# Side-chain changes in a minibinder against an N-acetyltransferase domain protein

The target is an N-acetyltransferase domain-containing protein from Enterobacterales.

Target sequence: MNITVTDDLRPEDTEEIRNHLKVYNRQFVGDILNKNIGVFILDAQGNKVAGLTGNTVGHWLSIDLLWVSESLRGEGVGSKLIKAAEQQAISEGCKYARVDTFSFQARPFYEKQGYQLQMILHNAPIEHERYFFTKSLTD

Starting binder: SEDDAAINVVLGRNPNGLPRHSSTFTVGGLLILVVIETLPAPPDDRTDDEIVADLRRSARRIMRGLRAMR

Predicted starting complex, target first:
């Protein structure tokens, strides 16, 4: 038995492991669709001035990135991006959403969107906190 | 419908040959692009017409949700 440790992880190495897990997991949940989602606001030139990225797997939307250009901040654009992602996820059969954010980001923003705090990681990434939120999309 | 005519749908593929579809529409003065990219999974059994209909239905849901936020 040979054990290898690397600091040069390639995407195909990760995908190989992911595929083995998909085969194992199929016994319990079958073949469920996994999709990336992007919701973007474009300027007149087609440039992204705000955006949200995430994925949907089974009943869950996972929000990964949310960014609004400085010139658009304070105008409810972030709320619109989240609402659009939630509506798309509902159309795909999702029932729940999750997101995590750091304490130096806008925690009240997610609570205002109806997300509920489920867990806190302390000293994350360093000396701060990381908040994990969920929301029911079916209520 | 008028919303259907206002929703531009593009069916496509990512560089790996997997489905990457998008819809573009305007609501409340905002130009919105939604991109859905399929990760490696079983084949999609839907026809192109069914995919377009699903994408338009999703876009209409988004438009209604955003309009209701006022």
């Amino acid at each position: 038995m040979n054990i290898t440790v690397t600091d040069d992880l390639r995407p195909e190495d990760t995908e190989e492991i992911r595929n083995h897990l998909k085969v194992y997991n199929r016994q319990f949940v079958g073949d469920i669709l996994n999709k990336n989602i992007g919701v973007f606001i474009l300027d007149a030139q087609g440039n992204k001035v705000a955006g949200l990225t995430g994925n949907t797997v089974g009943h869950w939307l996972s929000i990964d990135l949310l960014w609004v250009s400085e010139s658009l901040r304070g105008e409810g654009v972030g709320s619109k991006l989240i609402k659009a992602a939630e509506q798309q996820a509902i159309s795909e059969g999702c029932k729940y959403a999750r997101v995590d954010t750091f304490s130096f980001q806008a925690r009240p923003f997610y609570e205002k969107q109806g997300y509920q705090l489920q867990m806190i990681l302390h000293n994350a990434p360093i000396e701060h906190e990381r908040y994990f939120f969920t929301k029911s999309l079916t209520d | 419908s008028e919303d259907d005519a206002a929703i531009n749908v593009v069916l496509g593929r990512n560089p790996n040959g997997l489905p990457r579809h998008s819809s573009t529409f305007t609501v409340g003065g905002l130009l919105i692009l939604v991109v859905i990219e399929t990760l490696p999974a079983p084949p999609d059994d839907r026809t192109d017409d069914e995919i377009v209909a699903d994408l338009r239905r999703s876009a209409r849901r988004i438009m209604r949700g955003l309009r209701a936020m006022r």

Every structure and outcome here comes from computational prediction, and none has been measured in an experiment.

Mutant 1. L to E at binder position 30: no change in predicted binding. This residue sits in the third strand, where leucine rests against target I41 and K80. Glutamate keeps both contacts and adds a salt bridge to K80, whose benefit may be offset by the cost of drawing charges out of water. The starting design remains the reference, the best design so far.

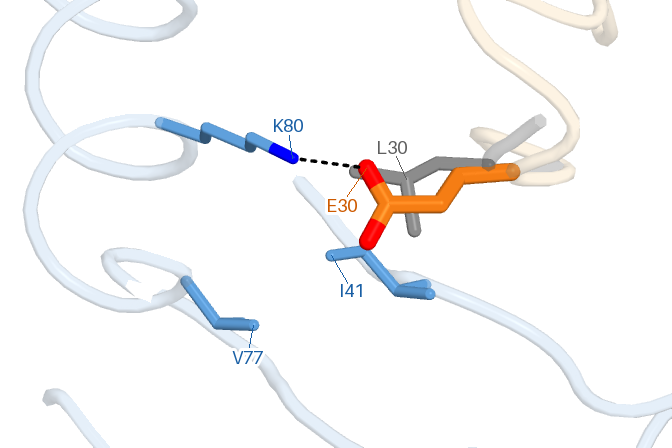
L to E at position 30 beside target I41, V77 and K80, with the old side chain gray, the new one orange and target residues blue. These views use one predicted model apiece and draw its polar contacts as dashes; some don't hold up in repeat predictions, and the text doesn't count them.

Mutant 2. The mutant with E to T at position 37 is predicted to be a far worse binder than the reference. Binder E37, in the third strand, pairs its backbone with target N36, whereas the threonine mutant cannot be placed reliably on the target. A backbone bond alone does not explain why the side chain matters.

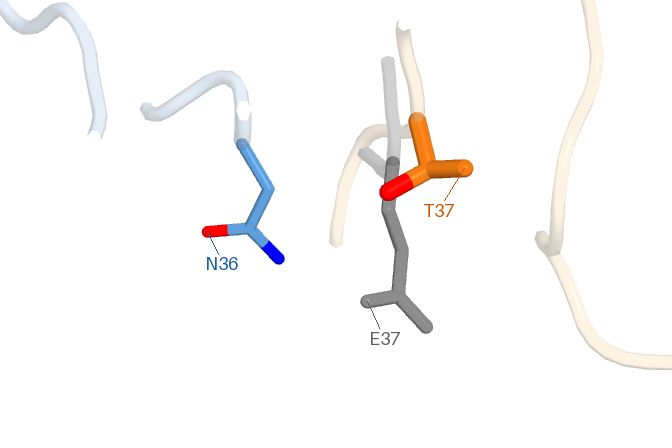
E to T at position 37, with target N36.

Mutant 3. Predicted binding after T to Q at position 38 and P to V at position 42 is far stronger. At the end of the third strand, threonine only grazes target N34 and K35, and glutamine extends that light touch to target L33. In the following loop, valine keeps proline's contact with target D31 and also reaches L33. Covering that hydrophobic leucine may help, but neither change can be credited alone. Both enter the reference.

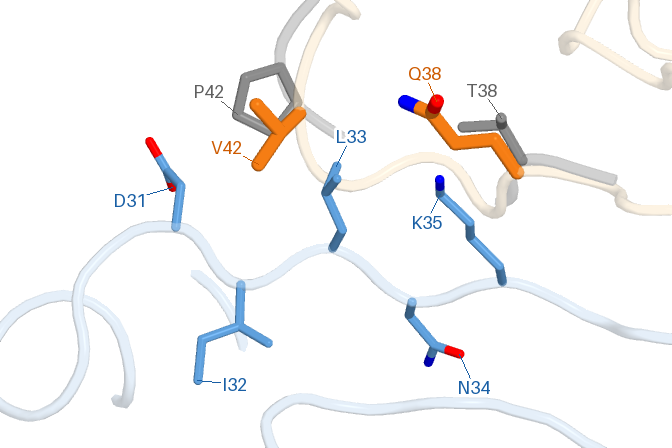
T to Q at position 38 and P to V at position 42, with target D31 through K35.

Mutant 4. L to W at position 30: a far worse binder in the prediction. The reference's leucine touches target I41, while tryptophan also reaches L72, V77 and K80. Elsewhere, binder V42 loses contact with target D31. The bulky ring may shift the whole binder, which would explain why extra local contact does not pay.

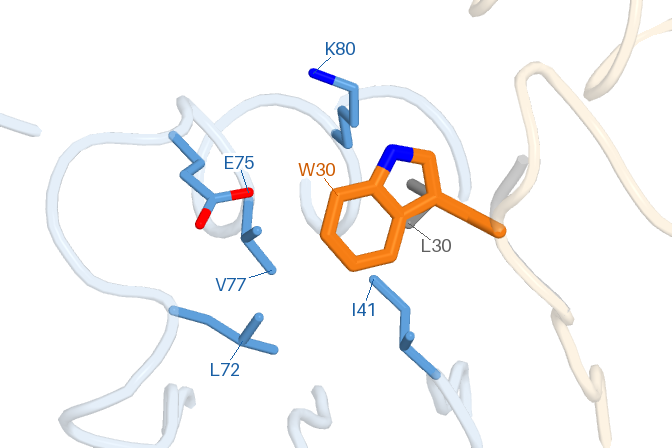
L to W at position 30, with target I41, L72, V77 and K80.

Mutant 5. With L to V at position 31, the mutant is expected to bind as well as the reference. Both residues lie against target L42 and hydrogen-bond to it through the backbone. Valine suits a strand and apparently supplies all that is needed, but a tie leaves the reference as it is.

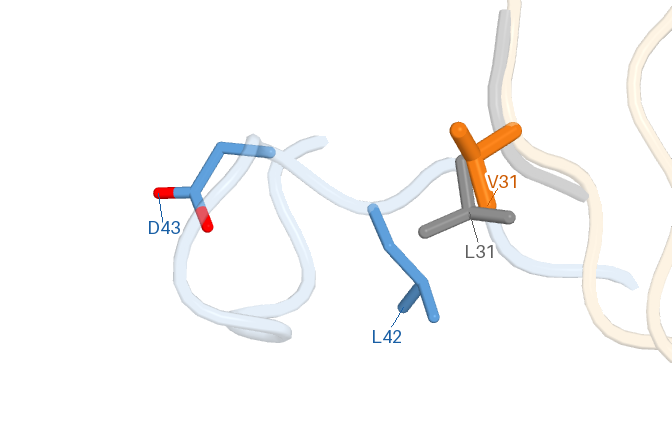
L to V at position 31, with target L42 and D43.

Mutant 6. Modelled binding after I to H at position 36 is about the same. From the third strand, isoleucine contacts target K35, I37 and Q88. Histidine keeps only Q88 but adds a hydrogen bond to it, while binder V42 loses target D31. The polar bond may compensate for the lost packing. The reference keeps isoleucine.

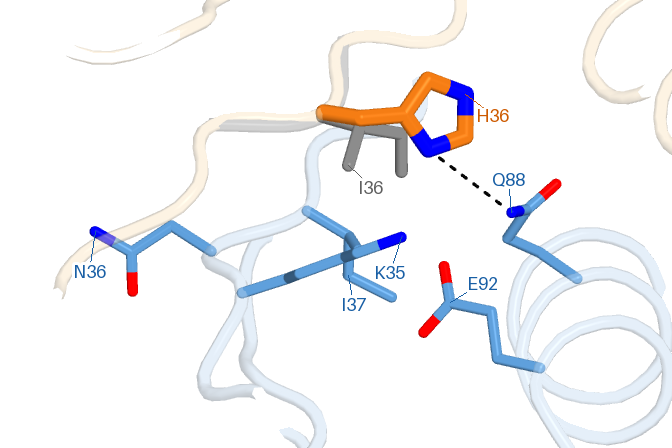
I to H at position 36, with target K35, I37 and Q88.

Mutant 7. I to V at position 36: a worse predicted binder. The shorter side chain still reaches target K35 but loses I37 and Q88, although binder V34 now meets that glutamine. Unlike histidine, valine offers no side-chain hydrogen bond in exchange, which may account for the difference.

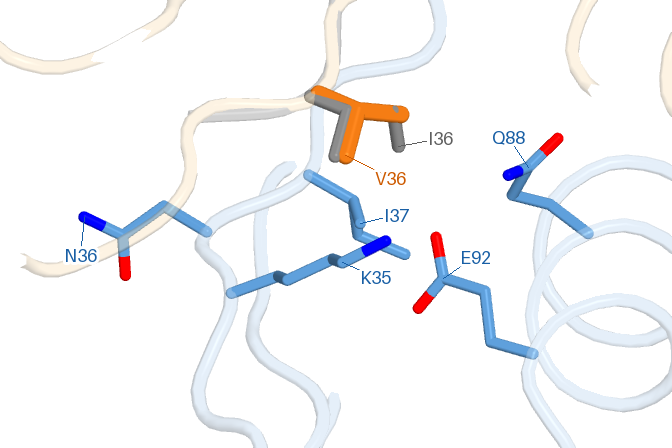
I to V at position 36, with target K35, I37 and Q88.

Mutant 8. The mutant with V to L at position 34 is computed to bind worse than the reference. This strand valine only brushes target G38 and Q88. Leucine settles against target I37 and Q88, and binder S58 gains a hydrogen bond to Q88. These added contacts do not explain the decline.

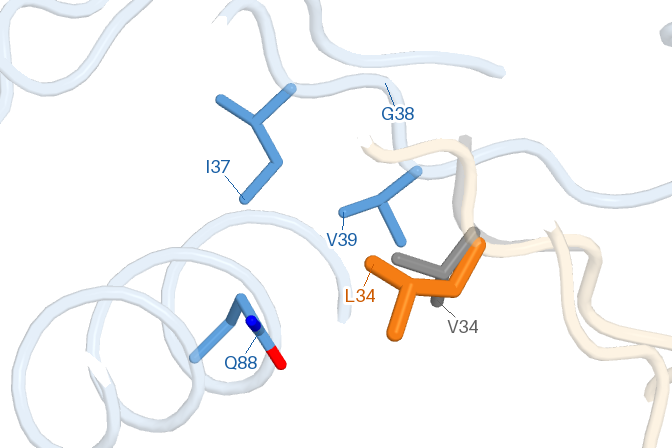
V to L at position 34, with target I37, G38, V39 and Q88.

Mutant 9. Predicted binding after L to M at position 66 is far weaker. From the binder's second helix, leucine lies against K80 and K83 of a target helix, whereas methionine retains only K80. Lysines have long hydrocarbon stems, and branched leucine probably fits between these two better than flexible methionine does.

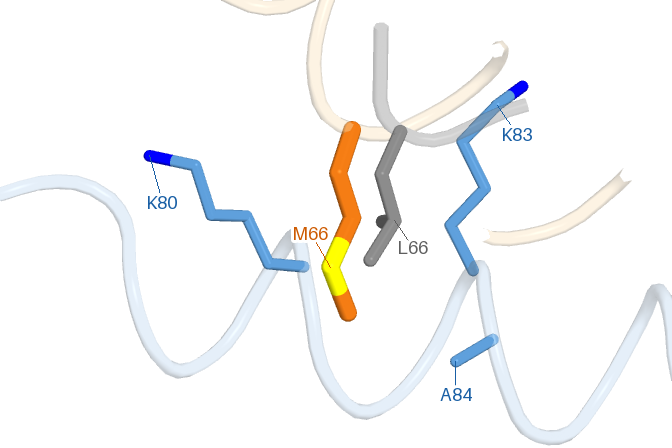
L to M at position 66, with target K80, K83 and A84.

Mutant 10. E to Y at position 37: a far worse binder, as modelled. In the current reference, glutamate hydrogen-bonds to target N36 in addition to pairing with its backbone. Tyrosine yields no dependable bound arrangement, so the cause could be either the lost carboxylate or the added bulk.

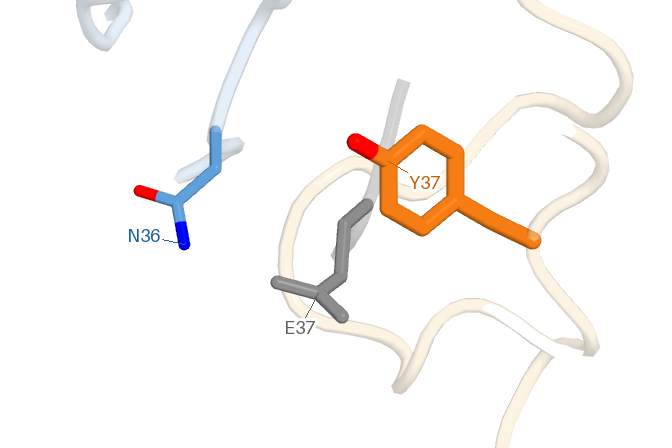
E to Y at position 37, laid onto the reference's pose beside target N36.

Mutant 11. With L to T at position 31, the mutant is predicted to be as good a binder as the reference. Threonine preserves both the backbone bond and the contact with target L42. As with valine, strand pairing seems to matter more here than a large hydrophobic side chain. Leucine stays.

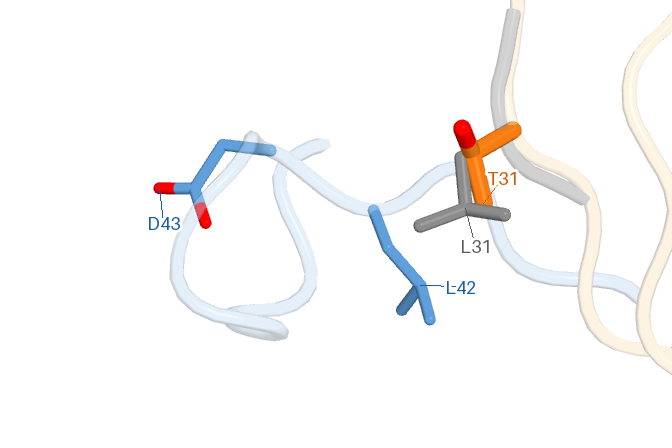
L to T at position 31, with target L42 and D43.

Mutant 12. Computed binding after E to L at position 37 is far weaker. Leucine's side chain cannot hydrogen-bond to target N36, and again the binder's placement is uncertain. Small polar, aromatic and aliphatic replacements all fare badly, suggesting a need for glutamate's charge or polar reach.

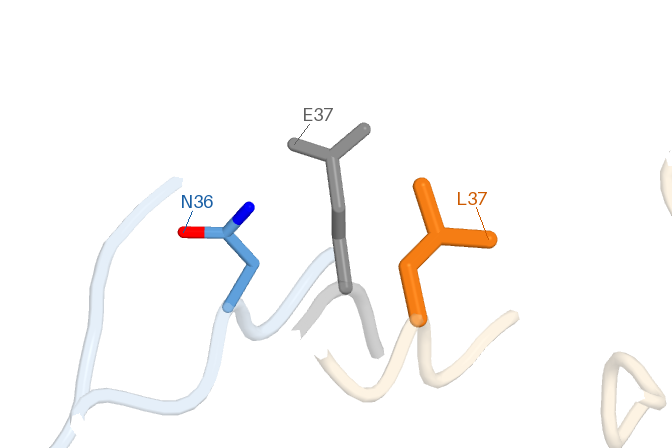
E to L at position 37, with target N36.

Mutant 13. S to R at position 58: essentially no change in expected binding. Serine, in the second helix, scarcely reaches target Q88 and S91. Arginine lies against S91, bonds to its backbone and forms a salt bridge with target E92. Binder R46 is no longer near the like charge of target K35, but binder R61 loses target Q87. Gains and costs may cancel, and serine stays.

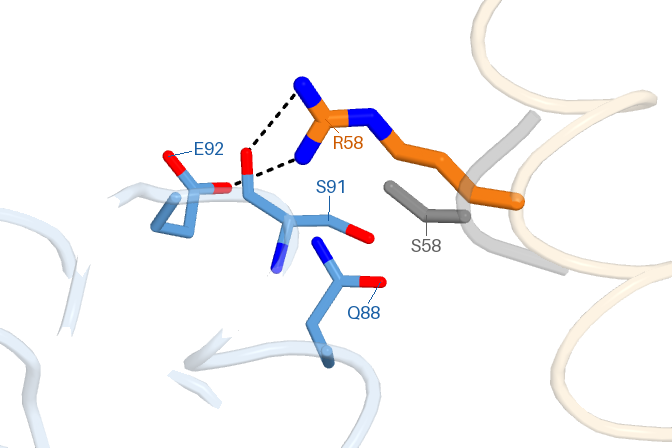
S to R at position 58, with target Q88, S91 and E92.

Mutant 14. The mutant with V to N at position 35 is modelled as binding about as well as the reference. Asparagine gives up valine's contact with target F40 but keeps the backbone bond to target G38. That side-chain contact appears dispensable, though the reference retains valine.

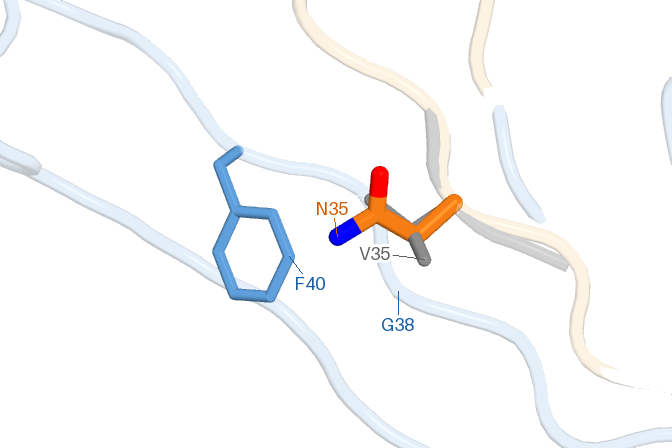
V to N at position 35, with target G38 and F40.

Mutant 15. Predicted binding after A to L at position 41 and L to H at position 66 is far weaker. Binder loop position 41 touches target K22 either way, while histidine keeps target K80 and loses K83. Binder V34 and I36 gain contacts with target Q88 and E92, respectively, but binder E37 and R61 lose side-chain hydrogen bonds to target N36 and S91. The loss of K83 echoes mutant 9, although neither change is isolated here.

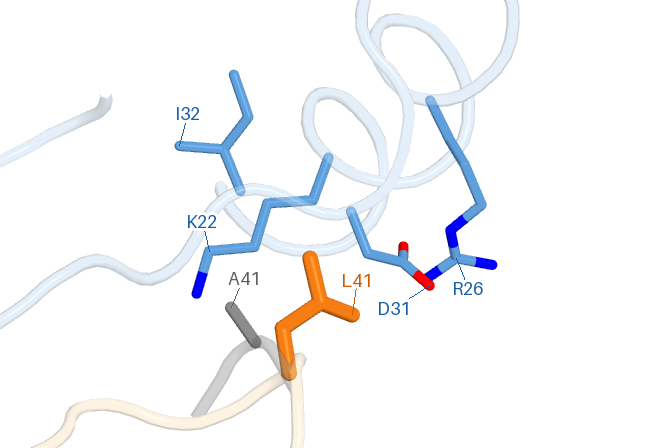
A to L at position 41, with target K22, R26, D31 and I32.

Mutant 16. S to F at position 23: a better predicted binder. Serine, in the second strand, has no consistent target contact, and phenylalanine only skims target Q88. Elsewhere, binder V34 now meets target V39, binder Q38 settles against target L33, and binder S58 hydrogen-bonds to target Q88, while binder I36 loses target I37. The ring may act indirectly, by adjusting how the binder's strand and helix sit. This mutant becomes the reference.

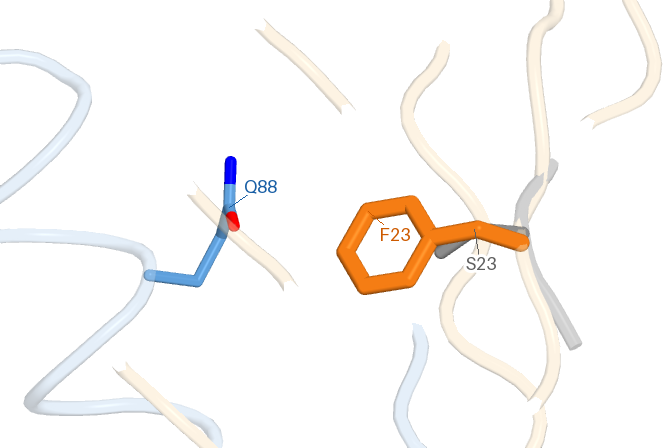
S to F at position 23, with target Q88.

Mutant 17. With P to T at position 40, the mutant is predicted to bind better than the reference. The loop proline makes only glancing contact with target K22. Threonine hydrogen-bonds to the backbone of target I32 and N34 and rests against N34, plausibly helping because it supplies donors that proline lacks. Binder L39 also gains target K35, and binder R46 is no longer near that lysine's charge. Binder E37 loses its extra bond to target N36, so that bond alone cannot explain glutamate's importance. The change is carried forward.

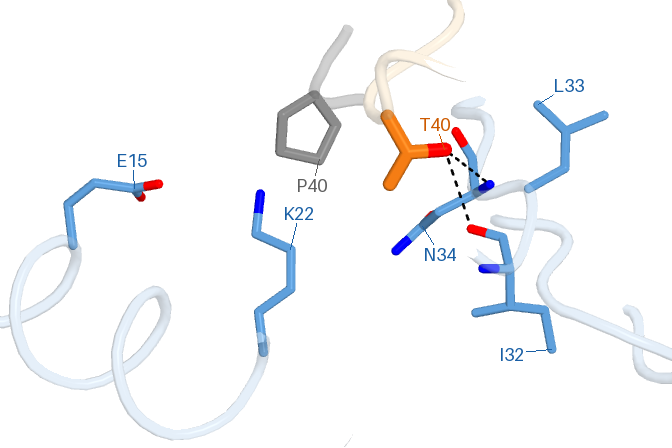
P to T at position 40, with target K22, I32, L33 and N34.

Mutant 18. Expected binding after L to A at position 33 is about the same. In the third strand, alanine loses leucine's packing against target F40 but keeps the backbone bond to it and the contact with target L42. Again, strand pairing seems to outweigh side-chain size. The reference is unchanged.

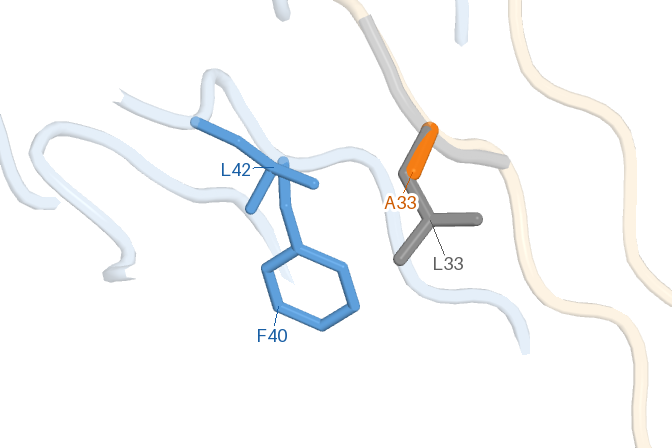
L to A at position 33, with target F40 and L42.

The best design is mutant 17, predicted to bind far better than the start and with a confidently modelled interface. It carries S to F at position 23, T to Q at position 38, P to T at position 40 and P to V at position 42.

Final binder: SEDDAAINVVLGRNPNGLPRHSFTFTVGGLLILVVIEQLTAVPDDRTDDEIVADLRRSARRIMRGLRAMR

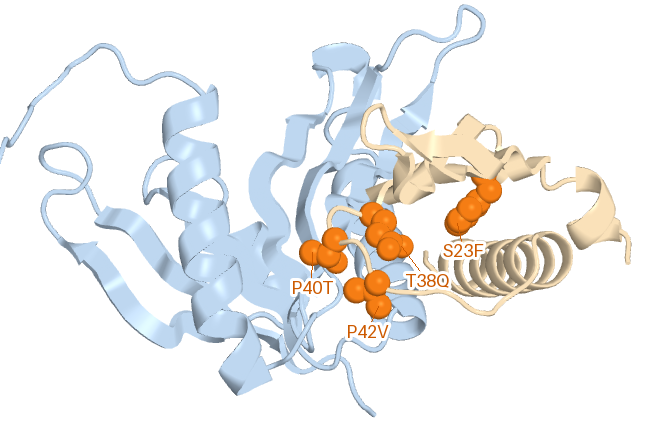
The final complex, with the target pale blue, the binder pale orange and side chains that differ from the start as orange spheres.

The predictions favor a binder whose third strand and following loop pair with the target's backbone, joining binder positions 31, 33, 35, 37 and 39 to target L42, F40, G38, N36 and N34. Binder positions 31, 33 and 35 each tolerate the smaller or more polar residues tried, whereas 37 strongly prefers glutamate. Position 30 accepts leucine or glutamate, 34 prefers valine to leucine, and 36 takes isoleucine or histidine, both of which reach target Q88.

Around that strand, the predictions favor a hydrogen-bonding threonine at binder position 40, glutamine at 38 together with valine at 42, and phenylalanine at 23. On the binder's helix they favor leucine at 66, spanning target K80 and K83. Binder R61, I62 and M69 also contact that target helix, but their alternatives are untested. The changes to avoid are tryptophan at 30, leucine at 34, valine at 36, and replacements of binder E37 or L66. Added salt bridges at 30 or 58 bring no predicted gain.